Designing a minibinder against a DUF2383 domain-containing protein

The target was a DUF2383 domain-containing protein from Candidatus Trichorickettsia mobilis, possibly just one domain of it. Its site combined a helical face with a strand near the C-terminus.

Target sequence: MTTLVGIQSNLTNAVKELIELEYEAVESYETAVSKLTHNNECKMHLISFLEDHKRHISELSALLKQHNEEPPKEASKSKQWIKSGKVTVANIIGDEFIIAAMKGNEFDTNVAYERIYTREDGWKDVYEVIRRGLEDEKRHKKWLEERPQIFHVHISVG

The starting binder, 73 residues long: LRVRLDFDVGAIVIAERNPDDGTATMTVTYNGTEEDFVMPDYSADLSEDSDERFVEQVKAHGPAVVAYVIASQ

Backbone model:
Amino acid sequence: MTTLVGIQSNLTNAVKELIELEYEAVESYETAVSKLTHNNECKMHLISFLEDHKRHISELSALLKQHNEEPPKEASKSKQWIKSGKVTVANIIGDEFIIAAMKGNEFDTNVAYERIYTREDGWKDVYEVIRRGLEDEKRHKKWLEERPQIFHVHISVG
Amino acid sequence: LRVRLDFDVGAIVIAERNPDDGTATMTVTYNGTEEDFVMPDYSADLSEDSDERFVEQVKAHGPAVVAYVIASQ
Repeated sequence: MTTLVGIQSNLTNAVKELIELEYEAVESYETAVSKLTHNNECKMHLISFLEDHKRHISELSALLKQHNEEPPKEASKSKQWIKSGKVTVANIIGDEFIIAAMKGNEFDTNVAYERIYTREDGWKDVYEVIRRGLEDEKRHKKWLEERPQIFHVHISVG
Repeated sequence: LRVRLDFDVGAIVIAERNPDDGTATMTVTYNGTEEDFVMPDYSADLSEDSDERFVEQVKAHGPAVVAYVIASQ
């Protein structure tokens, strides 16, 4: 079963999984920044978002240490590769396609932060850290959603 | 729930949940090929809005898998 960030049975594990997800986000942003070839304004925004994710790792790690827990130091190694392979920014070519991939990544982080923010088993000091992180994630997602769409897509739900 | 994205470049994405393992499969059809991508379903444990959040998730990730398929050809 795939483990979703934020649904862990206890808060400590949920925060640890969030840090691992943030390390994945950092890897994705570093790759995206290195691969963007043309849009300097966009690159500057992604660098700013990258720094936000690094700061989140620092703040969440400090929070765990204050609660006598050892923070993860890298992205999760326990997640299984999916049968058809994992779609990552490293596998995508074209600035506009890279931006579309980052929008998907920010959807994932937004949901994770929302889940943890709404937990009732939180430490008193966790909610402000998570709230600030969630506001950053919402700002990232909104900015990415405002980029010109690269595909015209018709959606059918059945 | 089945979500279909029709891209103007001729790609089609069909997304369905796999409730037994908390994943979703996105099947991309493009240029006569068909390829499956299995991803975590981040909407799986959401409350009454889980279908709406699944559609949002498919919309958020669909372009990336289409981009990958196009680049691989």

At the outset, the binder's first strand paired with the target's strand around H152 to S156, while its helix lay across target F97, A101, G104 and F107. Nothing was measured in a lab: every structure and every outcome came from computer prediction.

Design 1. From what the model said, Y42→K likely diminished binding. In a binder loop, Y42 had rested against target D108 and V111, its backbone hydrogen-bonded to R115. Lysine lost all of this and only grazed target L4. A positive charge may have been unwelcome so near R115.

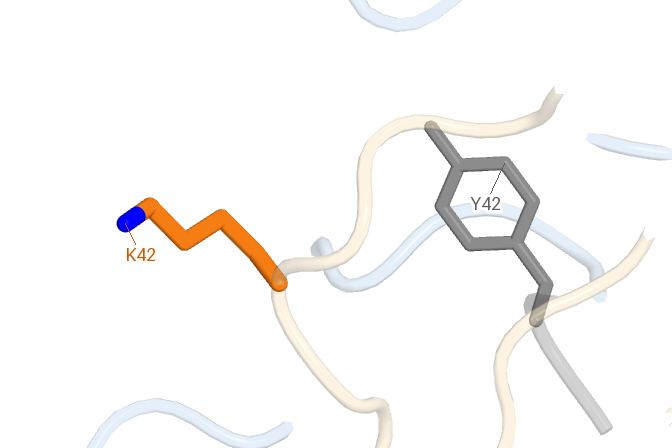
Y42→K, with the old binder laid onto the new pose and no target residue near enough to draw; close-ups show old side chains gray, new ones orange and target residues blue. These views use one predicted model apiece and draw its polar contacts as dashes; the text counts only contacts that most of the models share.

Design 2. The call for L46→Y was that predicted binding stayed about flat. This loop leucine had only brushed target R115, whereas tyrosine settled against V111. The added contact brought no evident benefit, and the starting design remained the running best.

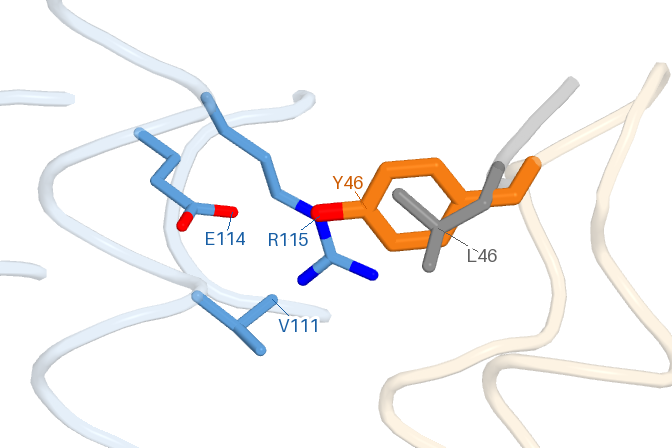
L46→Y with target V111, E114 and R115.

Design 3. Against the running best, D41→R came out worse in predicted binding. Both side chains hardly reached target L4, but the binder moved, and neighboring Y42 lost its contacts with target D108 and R115. Again, adding positive charge to this loop may have been the trouble.

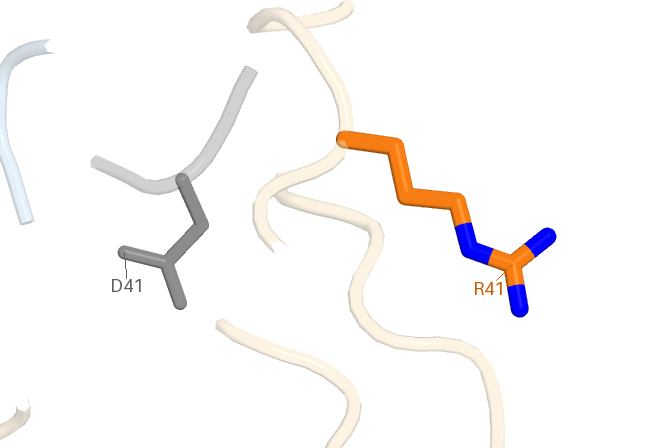
D41→R, with the old binder laid onto the new pose and no target residue near enough to draw.

Design 4. Where E56→F was made, predicted affinity fell steeply. On the binder helix, E56 had leaned on target F107. An aromatic partner might seem a natural match, yet no reliable binding arrangement emerged. Perhaps the rigid ring could not fit where flexible glutamate had.

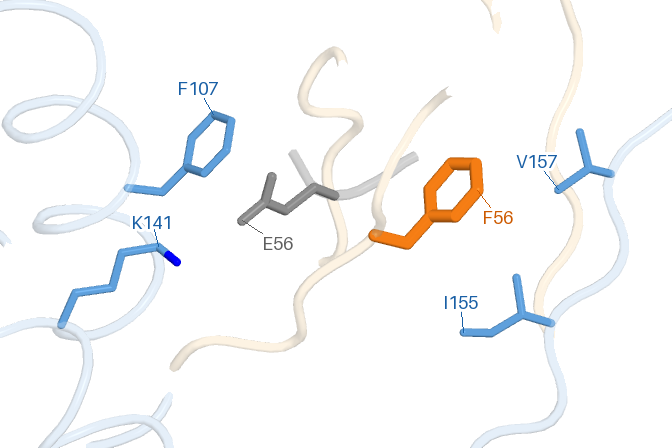
E56→F laid onto the earlier design's pose, with target F107, K141, I155 and V157.

Design 5. Per the prediction, Y42→A appeared to boost binding, and it became the running best. Alanine gave up tyrosine's contacts and met target F107 instead. The binder shifted and its strand pairing slid by two residues: binder R2 now bonded to target S156 rather than G158, and R4 to H154 rather than S156. Binder L5 reached target F151. Since lysine had also replaced the ring and fared worse, a small, uncharged side chain was probably what allowed this fit.

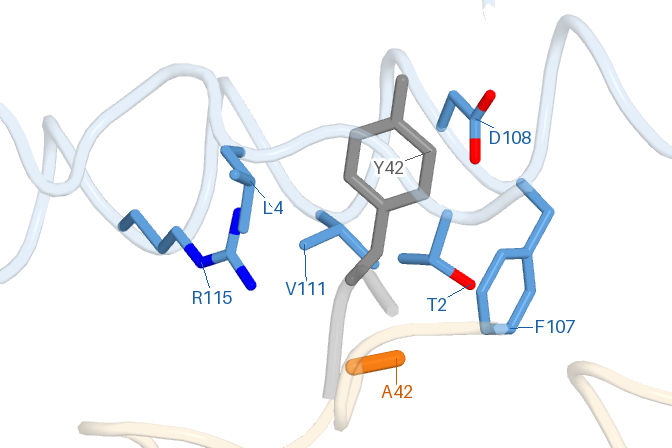
Y42→A with target T2, L4, F107, D108, V111 and R115.

Design 6. With A60→V applied, binding was expected to weaken greatly. On the binder helix, A60 had touched target F107 and made a backbone hydrogen bond with G104. Valine kept the F107 contact but lost the bond, and the strands slid back to their original pairing. Its branches probably held the helices apart.

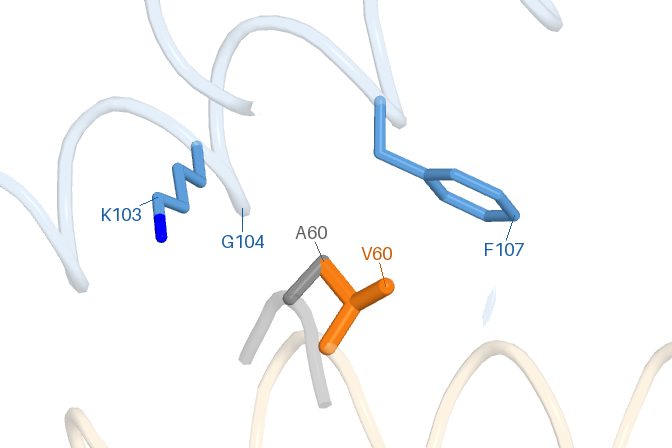
A60→V with target K103, G104 and F107.

Design 7. From what the model said, A60→L likely diminished binding severely. No trustworthy complex was found. A glycine such as target G104 lets another helix come very close, and leucine presumably needed more room than that approach left.

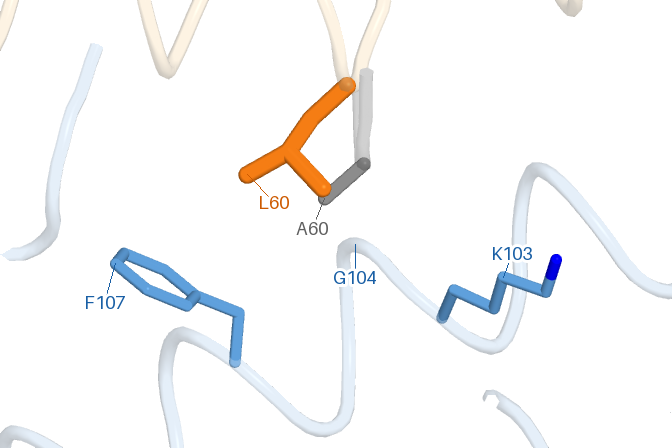
A60→L with target K103, G104 and F107.

Design 8. The call for A67→P was that predicted binding went far down. Proline touched target I92 and F97 just as alanine had, so the contacts did not explain the loss. Proline lacks the backbone NH that a helix relies on, and it may have strained the binder's own helix.

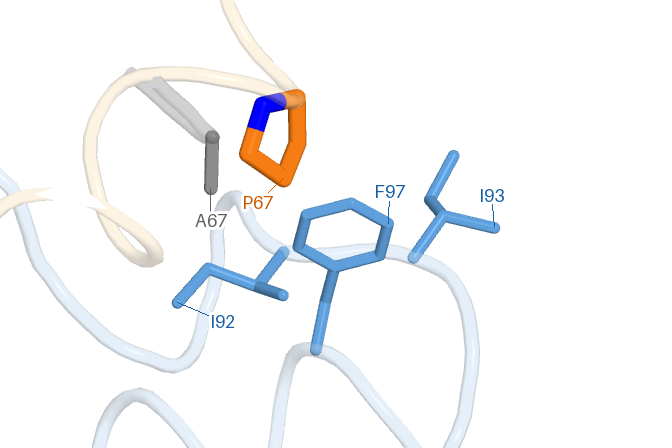
A67→P with target I92, I93 and F97.

Design 9. Compared with the running best, A60→D was predicted to bind far worse. The model could not place the binder with confidence. Aspartate would have brought both extra bulk and a hard-to-bury charge to alanine's snug spot by target G104 and F107.

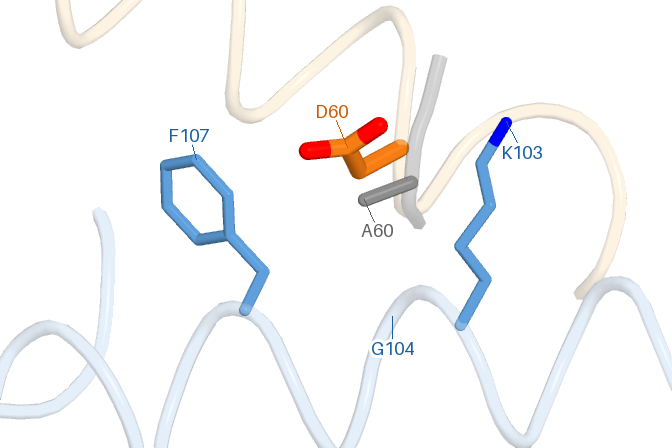
A60→D with target K103, G104 and F107.

Design 10. Where E48→M was made, computed affinity slipped. Neither side chain at this loop position held a lasting contact with the target. Binder Q57 lost its hydrogen bond to target T2, suggesting an indirect effect, though the link was unclear.

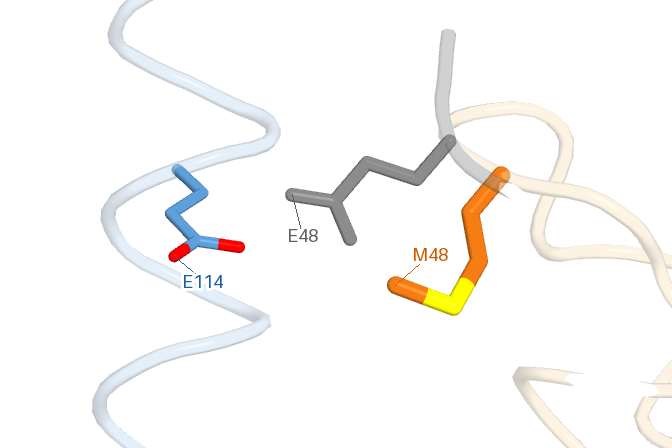
E48→M with target E114.

Design 11. Per the prediction, A60→R appeared to compromise binding badly, leaving no dependable arrangement. Branched, greasy, acidic and basic replacements had now all lost heavily here. Their shared feature was being larger than alanine, which pointed to a lack of space against target G104.

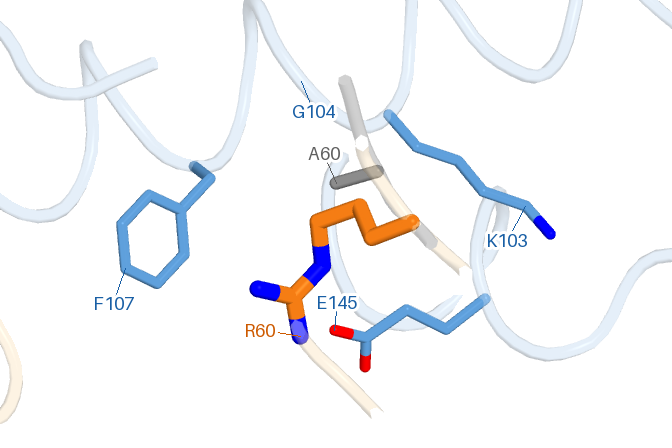
A60→R with target K103, G104, F107 and E145.

Design 12. With P63→R applied, binding was expected to weaken sharply. In the binder helix, P63 had nestled against target A100 and F151, where the target's helix and strand met. With arginine, the complex became uncertain. A long, charged side chain was probably ill suited to that nonpolar recess.

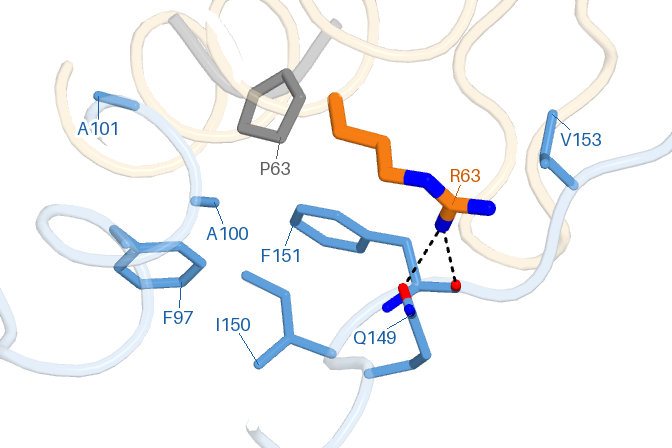
P63→R with target F97, A100, A101, Q149, I150, F151 and V153.

Design 13. From what the model said, V38→S likely diminished binding. Valine, on the binder's fourth strand, had no consistent target contact, and serine only skimmed target S84. The binder moved and the original strand pairing returned. Valine favors strands, so it may have been supporting the binder's own sheet.

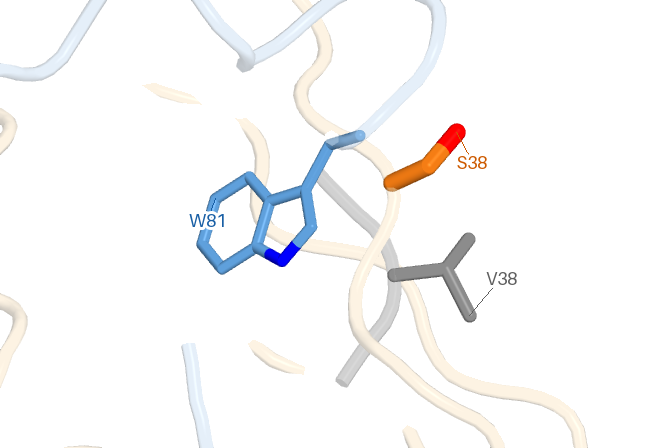
V38→S with target W81.

Design 14. The call for A64→H was that predicted binding dropped a long way. Alanine on the binder helix had sat against target A101, a close meeting of small side chains. Histidine gave no credible complex, plausibly because its ring crowded that spot.

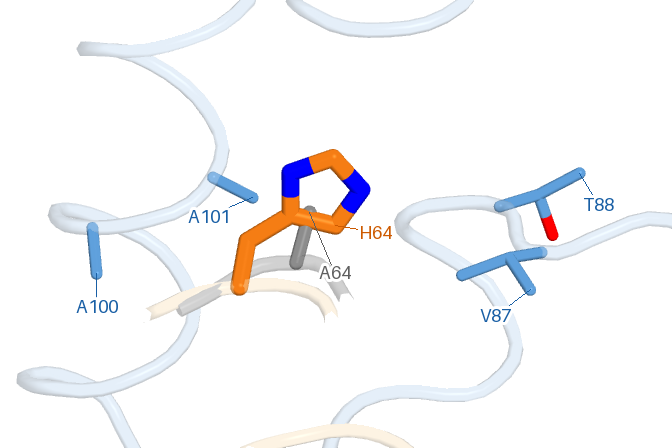
A64→H with target V87, T88, A100 and A101.

Design 15. Set against the running best, P63→I was worse in predicted binding. Isoleucine kept proline's contacts with target A100 and F151, but the strands reverted to their original pairing and binder L5 lost F151. The penalty was milder than arginine's, suggesting that nonpolar character helped but proline's compact shape fitted better.

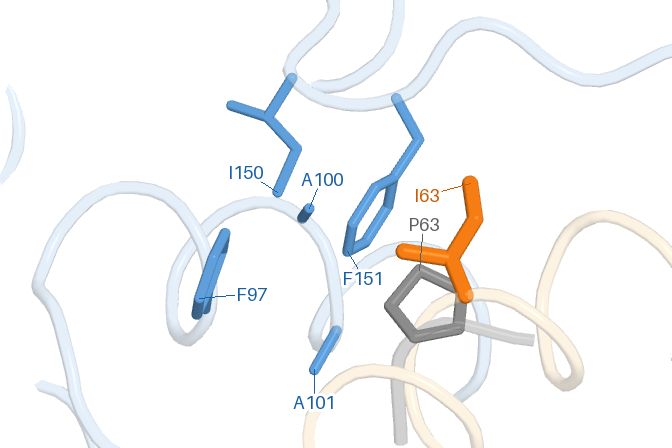
P63→I with target F97, A100, A101, I150 and F151.

Design 16. Where A64→F was made, predicted affinity plunged. Phenylalanine kept target A101 and added V87, T88 and I92, yet the binder was displaced and its strand fell back to the original pairing. As with histidine, the ring seemed too large. Touching more of the target did not make a better fit.

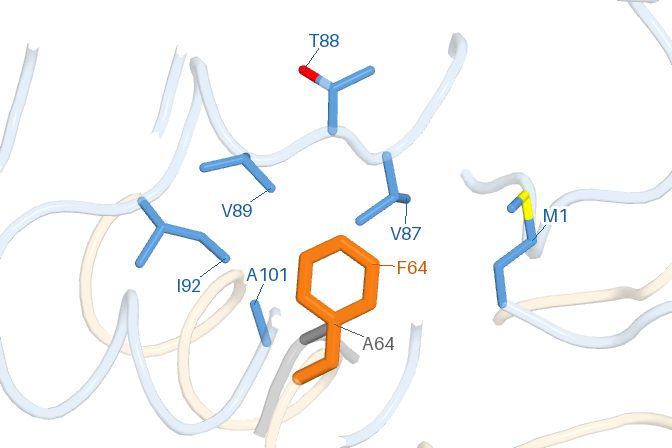
A64→F with target M1, V87, T88, V89, I92 and A101.

Design 17. Per the prediction, K59→M appeared to boost binding, and it was kept. On the binder helix, both residues lay against target F151 and V153. Methionine offered similar reach without a charge, which likely suited that hydrophobic patch. Elsewhere, binder M39 gained target W81 and the A42 backbone bonded to target R115, while binder A64 lost its contact with A101.

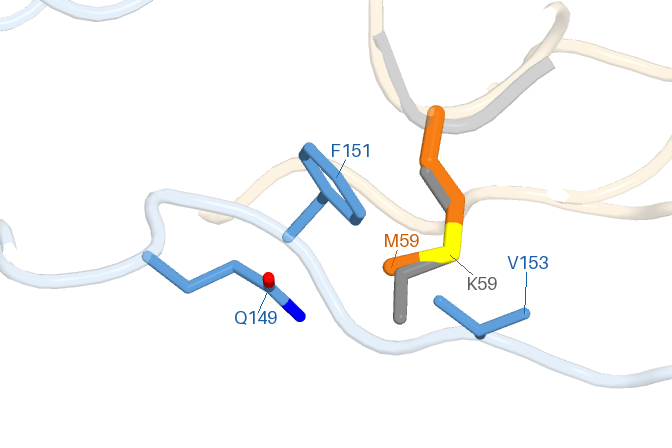
K59→M with target Q149, F151 and V153.

The best design overall carried Y42→A/K59→M. It was predicted to bind far better than the start, with a confidently modelled interface.

Final sequence: LRVRLDFDVGAIVIAERNPDDGTATMTVTYNGTEEDFVMPDASADLSEDSDERFVEQVMAHGPAVVAYVIASQ

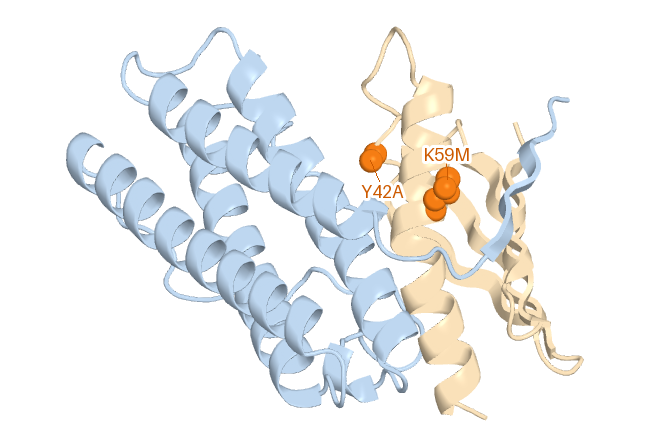
The whole final complex, with the target pale blue, the binder pale orange and side chains that differ from the start as orange spheres.

So what did this target want? The predictions favored a strand paired along its own, with binder R2, R4, D6 and D8 making backbone bonds to target S156, H154, H152 and I150. Every design that slid back toward the original pairing fared worse. Beside that strand, nonpolar binder residues L5, F7, M59 and P63 covered target F151, with uncharged methionine preferred to lysine at 59.

Against the target's helical face, the predictions favored small side chains: alanine at binder positions 60 and 64, compact proline at 63, and alanine at loop position 42. Polar contacts completed the final interface, though they were not tested directly. Binder H61 hydrogen-bonded to target T2, G104 and D108, while binder D45 and R53 formed salt bridges with target R115 and E114, respectively.

The things to avoid, by these predictions, were bulk at binder positions 60, 63 and 64, phenylalanine at 56, proline at 67, and positive charge at 41 or 42. Binder V38 and E48 were also better left alone, despite having no steady contact with the target.